The target was a phosphopantetheine binding protein from Breoghania, possibly a single domain of it.

Target sequence: MTFIVDNWVSADLFFKDQAPENARLEDTAITTQETVIRVLEDVVGTKNLNADSRFLDIGGNSLNLVEVLKQLRAKTGAAPSPRIFFDKQASSVAAISAAIDAQLHTSELAETAG

The site was a mostly helical patch. It combined hydrophobic residues (Leu63, Leu65, Val66, Leu69, Pro82, Phe86) with polar Asn61, Ser62 and Ser81 and basic Lys70, Arg73 and Arg83.

The starting design, a 65-residue helical minibinder: SNERKLEEAIDFFVEDGASLEDFRPYLLDFARRAGPSEYIVRKFLRKFKKLRKEYIKRKLEEENN

All structures and binding effects described here were computed, not measured in a laboratory.

From the binder's first helix, Phe12 and Phe13 lay on the target's Leu69 and its neighbours, and Asp16 formed a salt bridge with the target's Arg73. The second helix contributed Asp22, Tyr26, Asp29, Phe30 and Arg33. Each round began from the best design so far and was compared with it.

Round 1 tried Phe30Leu, which was predicted to diminish binding. In the binder's second helix, Phe30 had rested against the target's Ser62 and Leu63, with a backbone hydrogen bond to Ser62. The leucine variant could not be placed reliably on the target. Leucine is also hydrophobic, so the position may have needed the size or flat face of a ring.

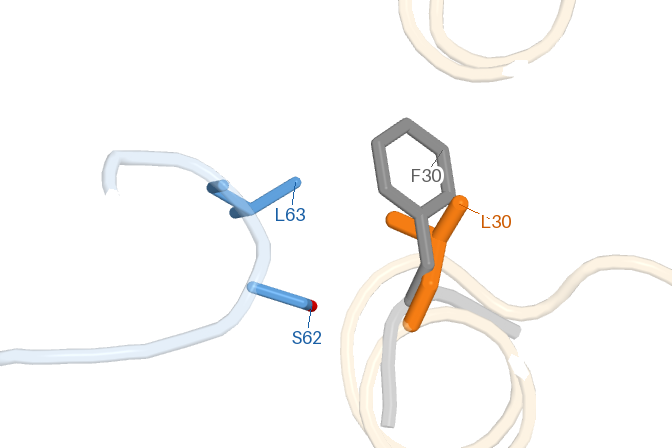
Phe30Leu beside the target's Ser62 and Leu63, with the old side chain in gray, the new one in orange and target residues in blue. The close-ups each come from a single predicted structure, whose polar contacts are dashed; only those that persist from model to model count as bonds in the text.

With Phe13Trp/Asp16Ser/Asp22Met in round 2, computed binding went down. Phe13 had covered the target's Val66, Leu69 and Pro82, Asp16 had paired with Arg73, and Asp22 had hydrogen-bonded to Ser81 while touching Pro82. No dependable binding arrangement emerged. Removing negative charges near a basic surface could have hurt, as could the bulkier ring, but the swaps could not be judged separately.

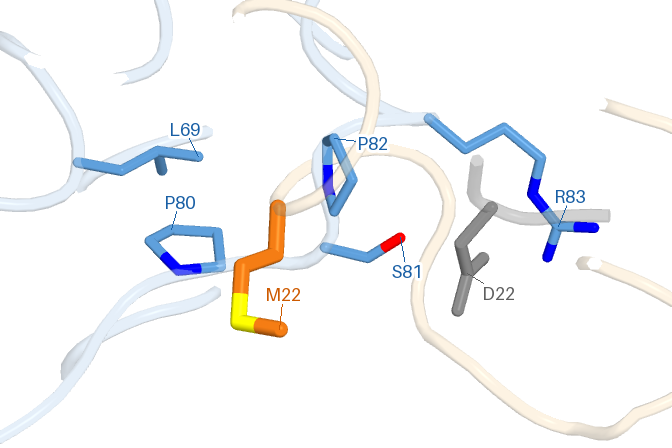
Asp22Met laid onto the earlier design's pose, near the target's Leu69, Ser81, Pro82 and Arg83.

Round 3, Phe13Met/Asp22His/Tyr26Lys, scored below the starting design. Tyr26 had spread across the target's Ser62, Leu65, Val66 and Phe86. The variant traded both it and Phe13 for flexible chains and gave up the acid next to the target's Ser81. Its position on the target was uncertain, and any of the swaps could have been responsible.

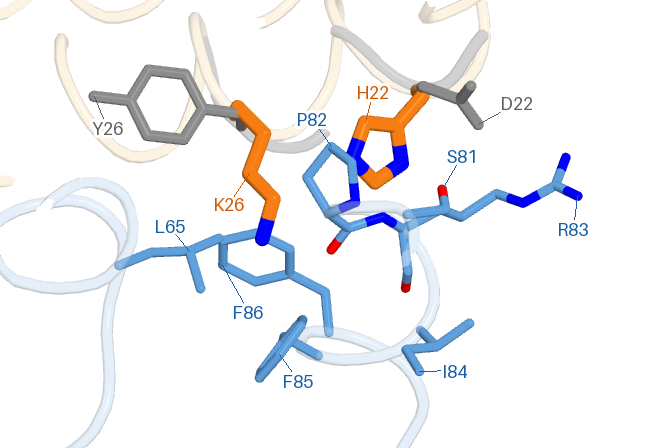
Tyr26Lys and Asp22His laid onto the earlier pose, near the target's Leu65, Ser81, Arg83 and Phe86.

Glu54Ala, in round 4, left predicted binding about the same. This residue in the binder's third helix made no lasting contact with the target in either form, which fitted the neutral result. The swap was not kept.

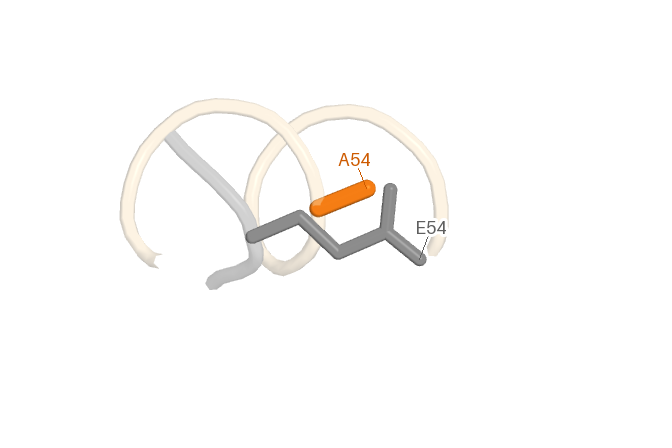
Glu54Ala, with no target residue close enough to be drawn.

Round 5 introduced Tyr26Trp and ranked about level with the starting design. Tryptophan covered the same target residues as tyrosine and added a hydrogen bond to the backbone of Ser62, while the binder's Pro25 came to rest on Phe86. The patch apparently had room for a larger aromatic ring, but the extra contacts brought no clear advantage, and tyrosine stayed.

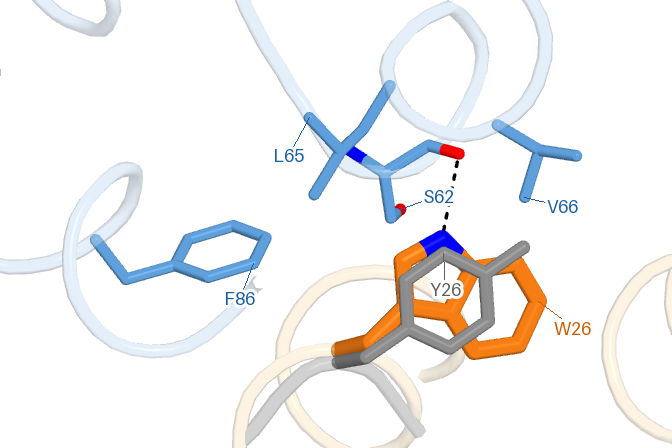
Tyr26Trp against the target's Ser62, Leu65, Val66 and Phe86.

For Tyr26Ser/Asp29Leu/Phe30Ser in round 6, the predicted effect was negative. All three original residues had met the target's Ser62, with Asp29 hydrogen-bonding to its side chain and backbone and also touching Phe86. The variant found no convincing fit. Small serines probably covered little of the surface, and leucine's side chain cannot hydrogen-bond, though the individual costs were unknown.

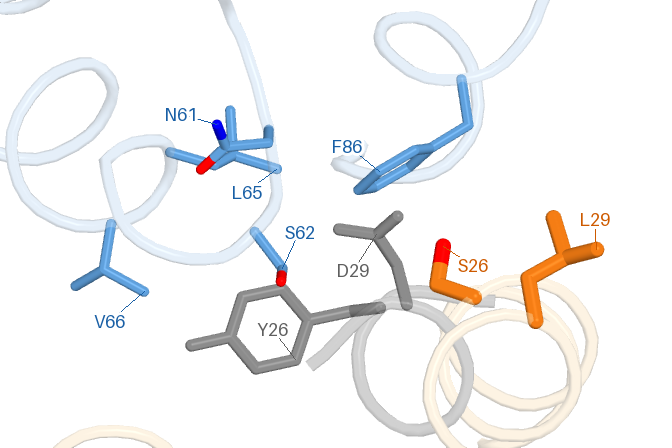
Tyr26Ser and Asp29Leu laid onto the earlier pose, near the target's Ser62, Leu65, Val66 and Phe86.

Round 7 tested Tyr26Arg alone, and it ranked lower. The model no longer settled on how the two proteins met. Since tryptophan had been tolerated, the target's Leu65, Val66 and Phe86 seemed to prefer a broad, uncharged ring to a long, positively charged chain.

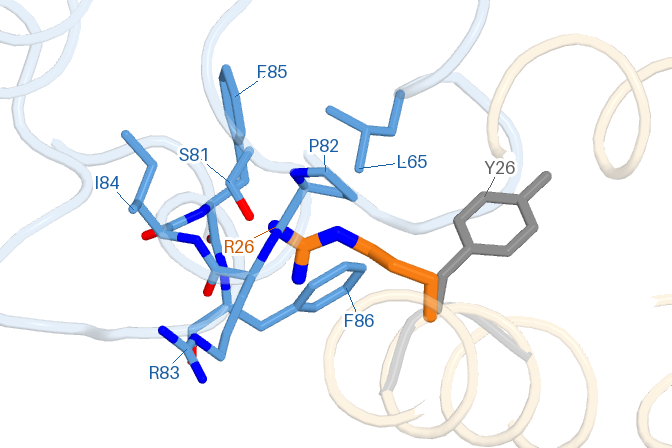
Tyr26Arg laid onto the earlier pose, near the target's Leu65, Arg83 and Phe86.

In round 8, Phe12Gly/Tyr26Leu/Phe30Leu was predicted to diminish binding. Phe12 had lain against the target's Leu69 and Lys70, so this variant removed aromatic contacts from both interface helices, and its placement was unreliable. Phe30Leu had already been unfavorable alone, leaving the effects of the other two swaps unresolved.

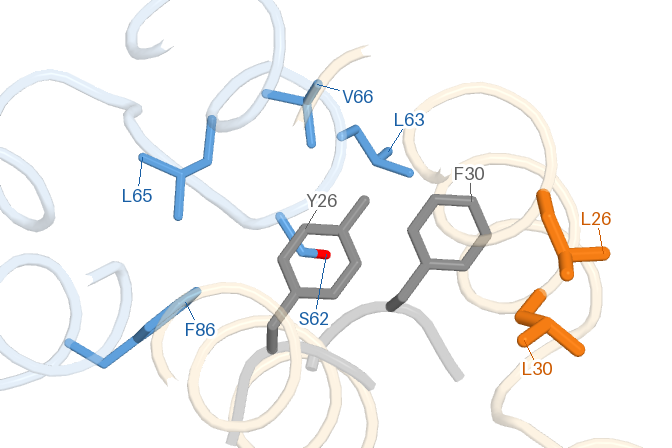
Tyr26Leu and Phe30Leu laid onto the earlier pose, near the target's Ser62, Leu63, Leu65, Val66 and Phe86.

Computed binding went down with Phe13Gly in round 9. Glycine left no side chain to cover the target's Val66, Leu69 and Pro82, and no well-defined complex was predicted. Its flexibility may also have loosened the binder's first helix.

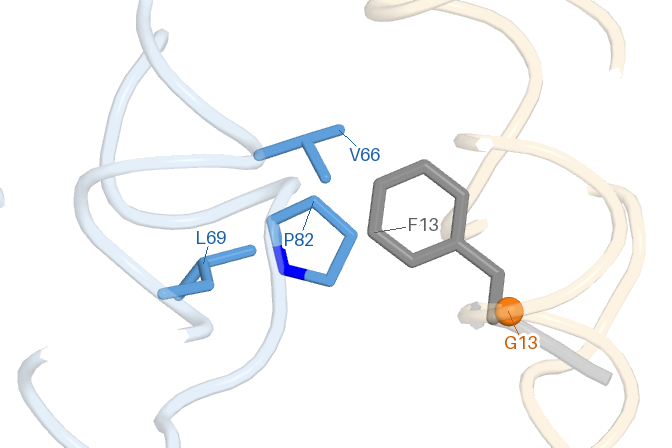
Phe13Gly laid onto the earlier pose, facing the target's Val66, Leu69 and Pro82.

Round 10, Phe13Pro, scored below the starting design, again without a trustworthy binding geometry. Proline is nonpolar, but it has little reach and lacks the backbone hydrogen that a helix uses for bonding. As with glycine, the cause could have been lost packing, a disturbed helix or both.

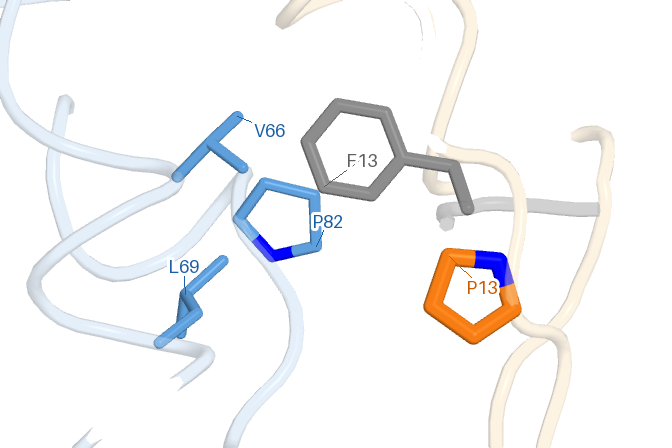
Phe13Pro laid onto the earlier pose, facing the target's Val66, Leu69 and Pro82.

Round 11 brought Glu21Lys, which was predicted to boost binding by a large margin. In the binder's second helix, Glu21 had only grazed the target's Arg83, and the lysine made no steady contact. The interface shifted along the first helix instead. Glu8 reached the target's Val66, Phe12 reached Ala79, and Glu15 replaced Asp16 as the partner of Arg73, while Phe13 left Val66 and Leu69. The charge reversal may have favored this seating indirectly, but the contacts did not show how. This variant became the best design so far.

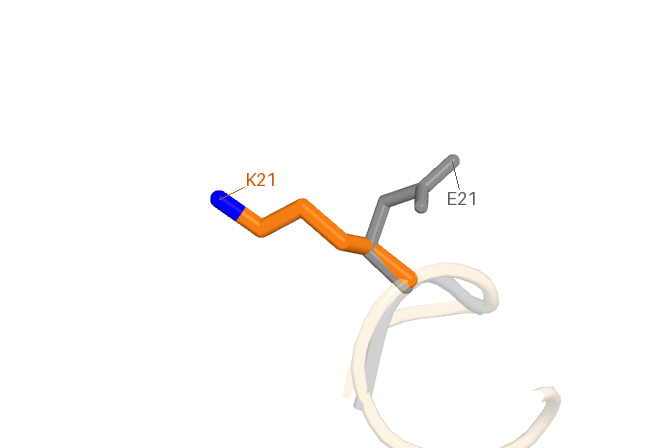
Glu21Lys with the old binder laid onto the new pose, and no target residue close enough to be drawn.

With Leu51Lys in round 12, computed binding went up, and the swap was carried forward. Neither residue at this third-helix position held a contact with the target, so the interface did not explain the gain. Lysine may have suited the binder's own surface better.

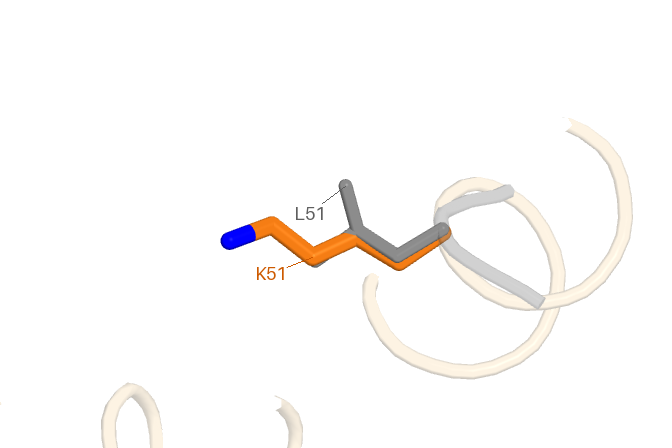
Leu51Lys, with no target residue near enough to appear.

Lys5Thr ranked higher in round 13 and was also kept. Near the start of the binder's first helix, Lys5 had merely brushed the target's Leu63 and Val66, whereas threonine sat against Val66. A short, uncharged side chain with a methyl group plausibly matched this hydrophobic spot better than lysine did.

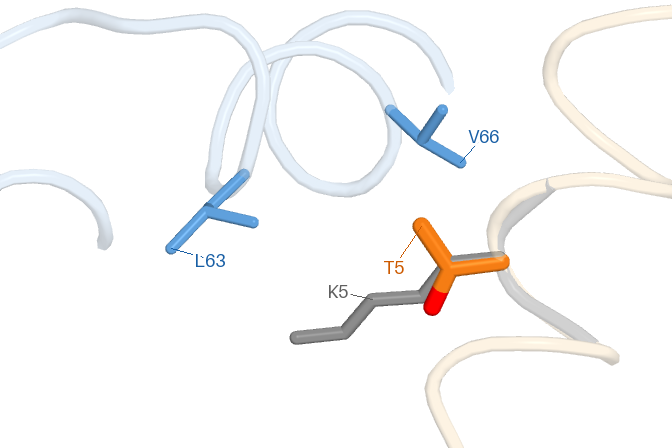
Lys5Thr beside the target's Leu63 and Val66.

Round 14 tried Phe30Trp, and computed binding was essentially unchanged. Tryptophan retained the backbone hydrogen bond to the target's Ser62 but lost the packing against Ser62 and Leu63. Meanwhile, the binder's Asp29 regained contacts with the Ser62 backbone and Phe86, and Glu8 stopped packing against Lys70. These shifts may have offset each other. Phenylalanine stayed, though tolerance of tryptophan and not leucine suggested a preference for an aromatic residue.

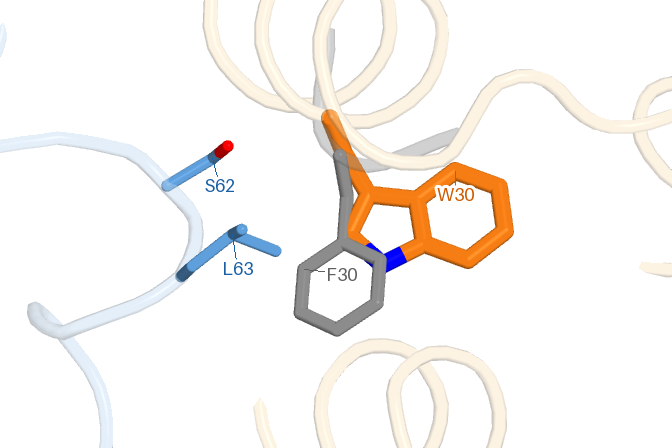
Phe30Trp beside the target's Ser62 and Leu63.

The predicted effect of Phe12Asp in round 15 was strongly negative. Phe12 had by then spanned the target's Leu69, Lys70, Arg73 and Ala79, while aspartate touched only Leu69. Asp29 and Glu8 shifted as they had in the neutral round 14, which pointed to the missing ring as the main cause. Despite their positive tips, lysine and arginine have nonpolar stems that a ring can lie on, and the short acid formed no salt bridge in compensation. The swap was dropped.

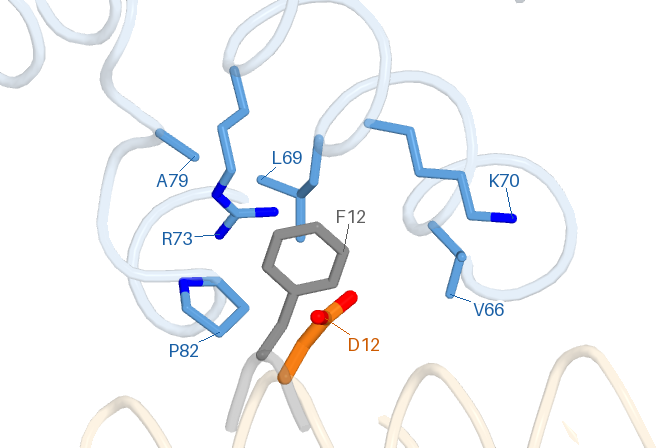
Phe12Asp among the target's Leu69, Lys70, Arg73 and Ala79.

Round 16, Glu7Asp/Pro36Leu/Lys53Arg, scored above the best design so far, and all three swaps were kept. They lay in the binder's first helix, a loop and the third helix, respectively, and none had a stable target contact before or after. The binder's Glu8 lost its contact with the target's Val66. The contacts did not account for the gain, and no single swap could be credited.

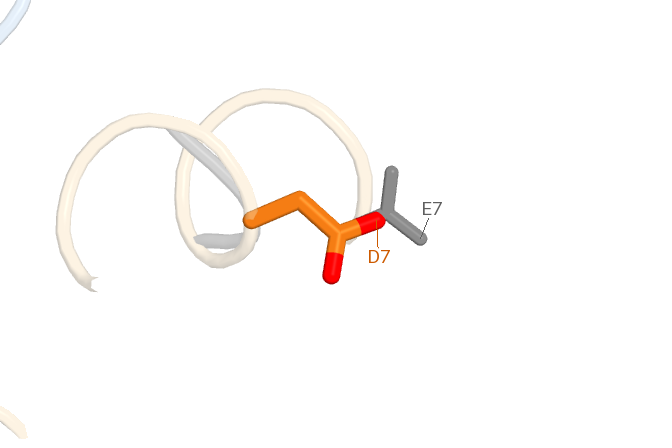
Glu7Asp, with no target residue close enough to be drawn.

That variant was the best overall. It carried Lys5Thr/Glu7Asp/Glu21Lys/Pro36Leu/Leu51Lys/Lys53Arg, ranked far higher than the start and had a confidently predicted interface.

Final sequence: SNERTLDEAIDFFVEDGASLKDFRPYLLDFARRAGLSEYIVRKFLRKFKKKRREYIKRKLEEENN

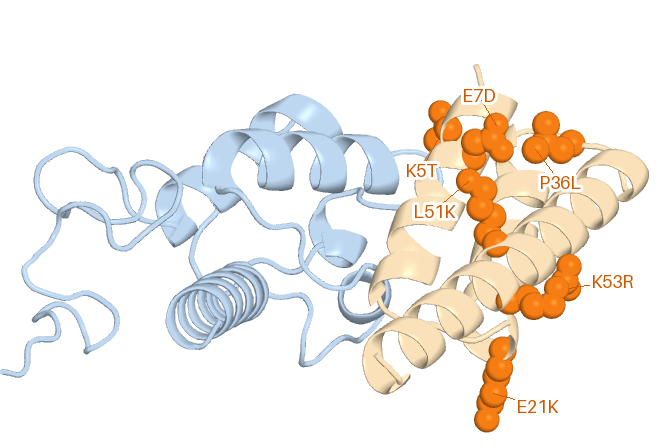
The final complex, with the target in pale blue, the binder in pale orange and the side chains that differ from the start as orange spheres.

For this target, the predictions favored aromatic side chains at the heart of the binder's interface. Phe12 lay across the target's Leu69, Lys70, Arg73 and Ala79, and Phe13 on Pro82. Tyr26 covered Ser62, Leu65 and Phe86, and Phe30 met Ser62 and Leu63. Tryptophan was tolerated at binder positions 26 and 30 without a clear gain. At position 5, threonine was preferred to lysine beside the target's Val66.

Around the rings, the final model matched binder acids to target bases: Glu8 with Lys70, Glu15 with Arg73, and both Asp16 and Asp22 with Arg83. Asp16 also hydrogen-bonded to the target's Ser81 and Asp29 to Ser62, while the binder's Ala18 leaned on Arg83 and its Arg33 on Asn61 and Leu63. None of these binder residues was swapped alone, so their individual value remained uncertain.

The predictions argued against aspartate at binder position 12, glycine or proline at 13, arginine at 26 and leucine at 30. They favored keeping the rings while exploring positions outside the direct interface, where Lys21, Lys51 and the combined round 16 swaps each raised computed binding.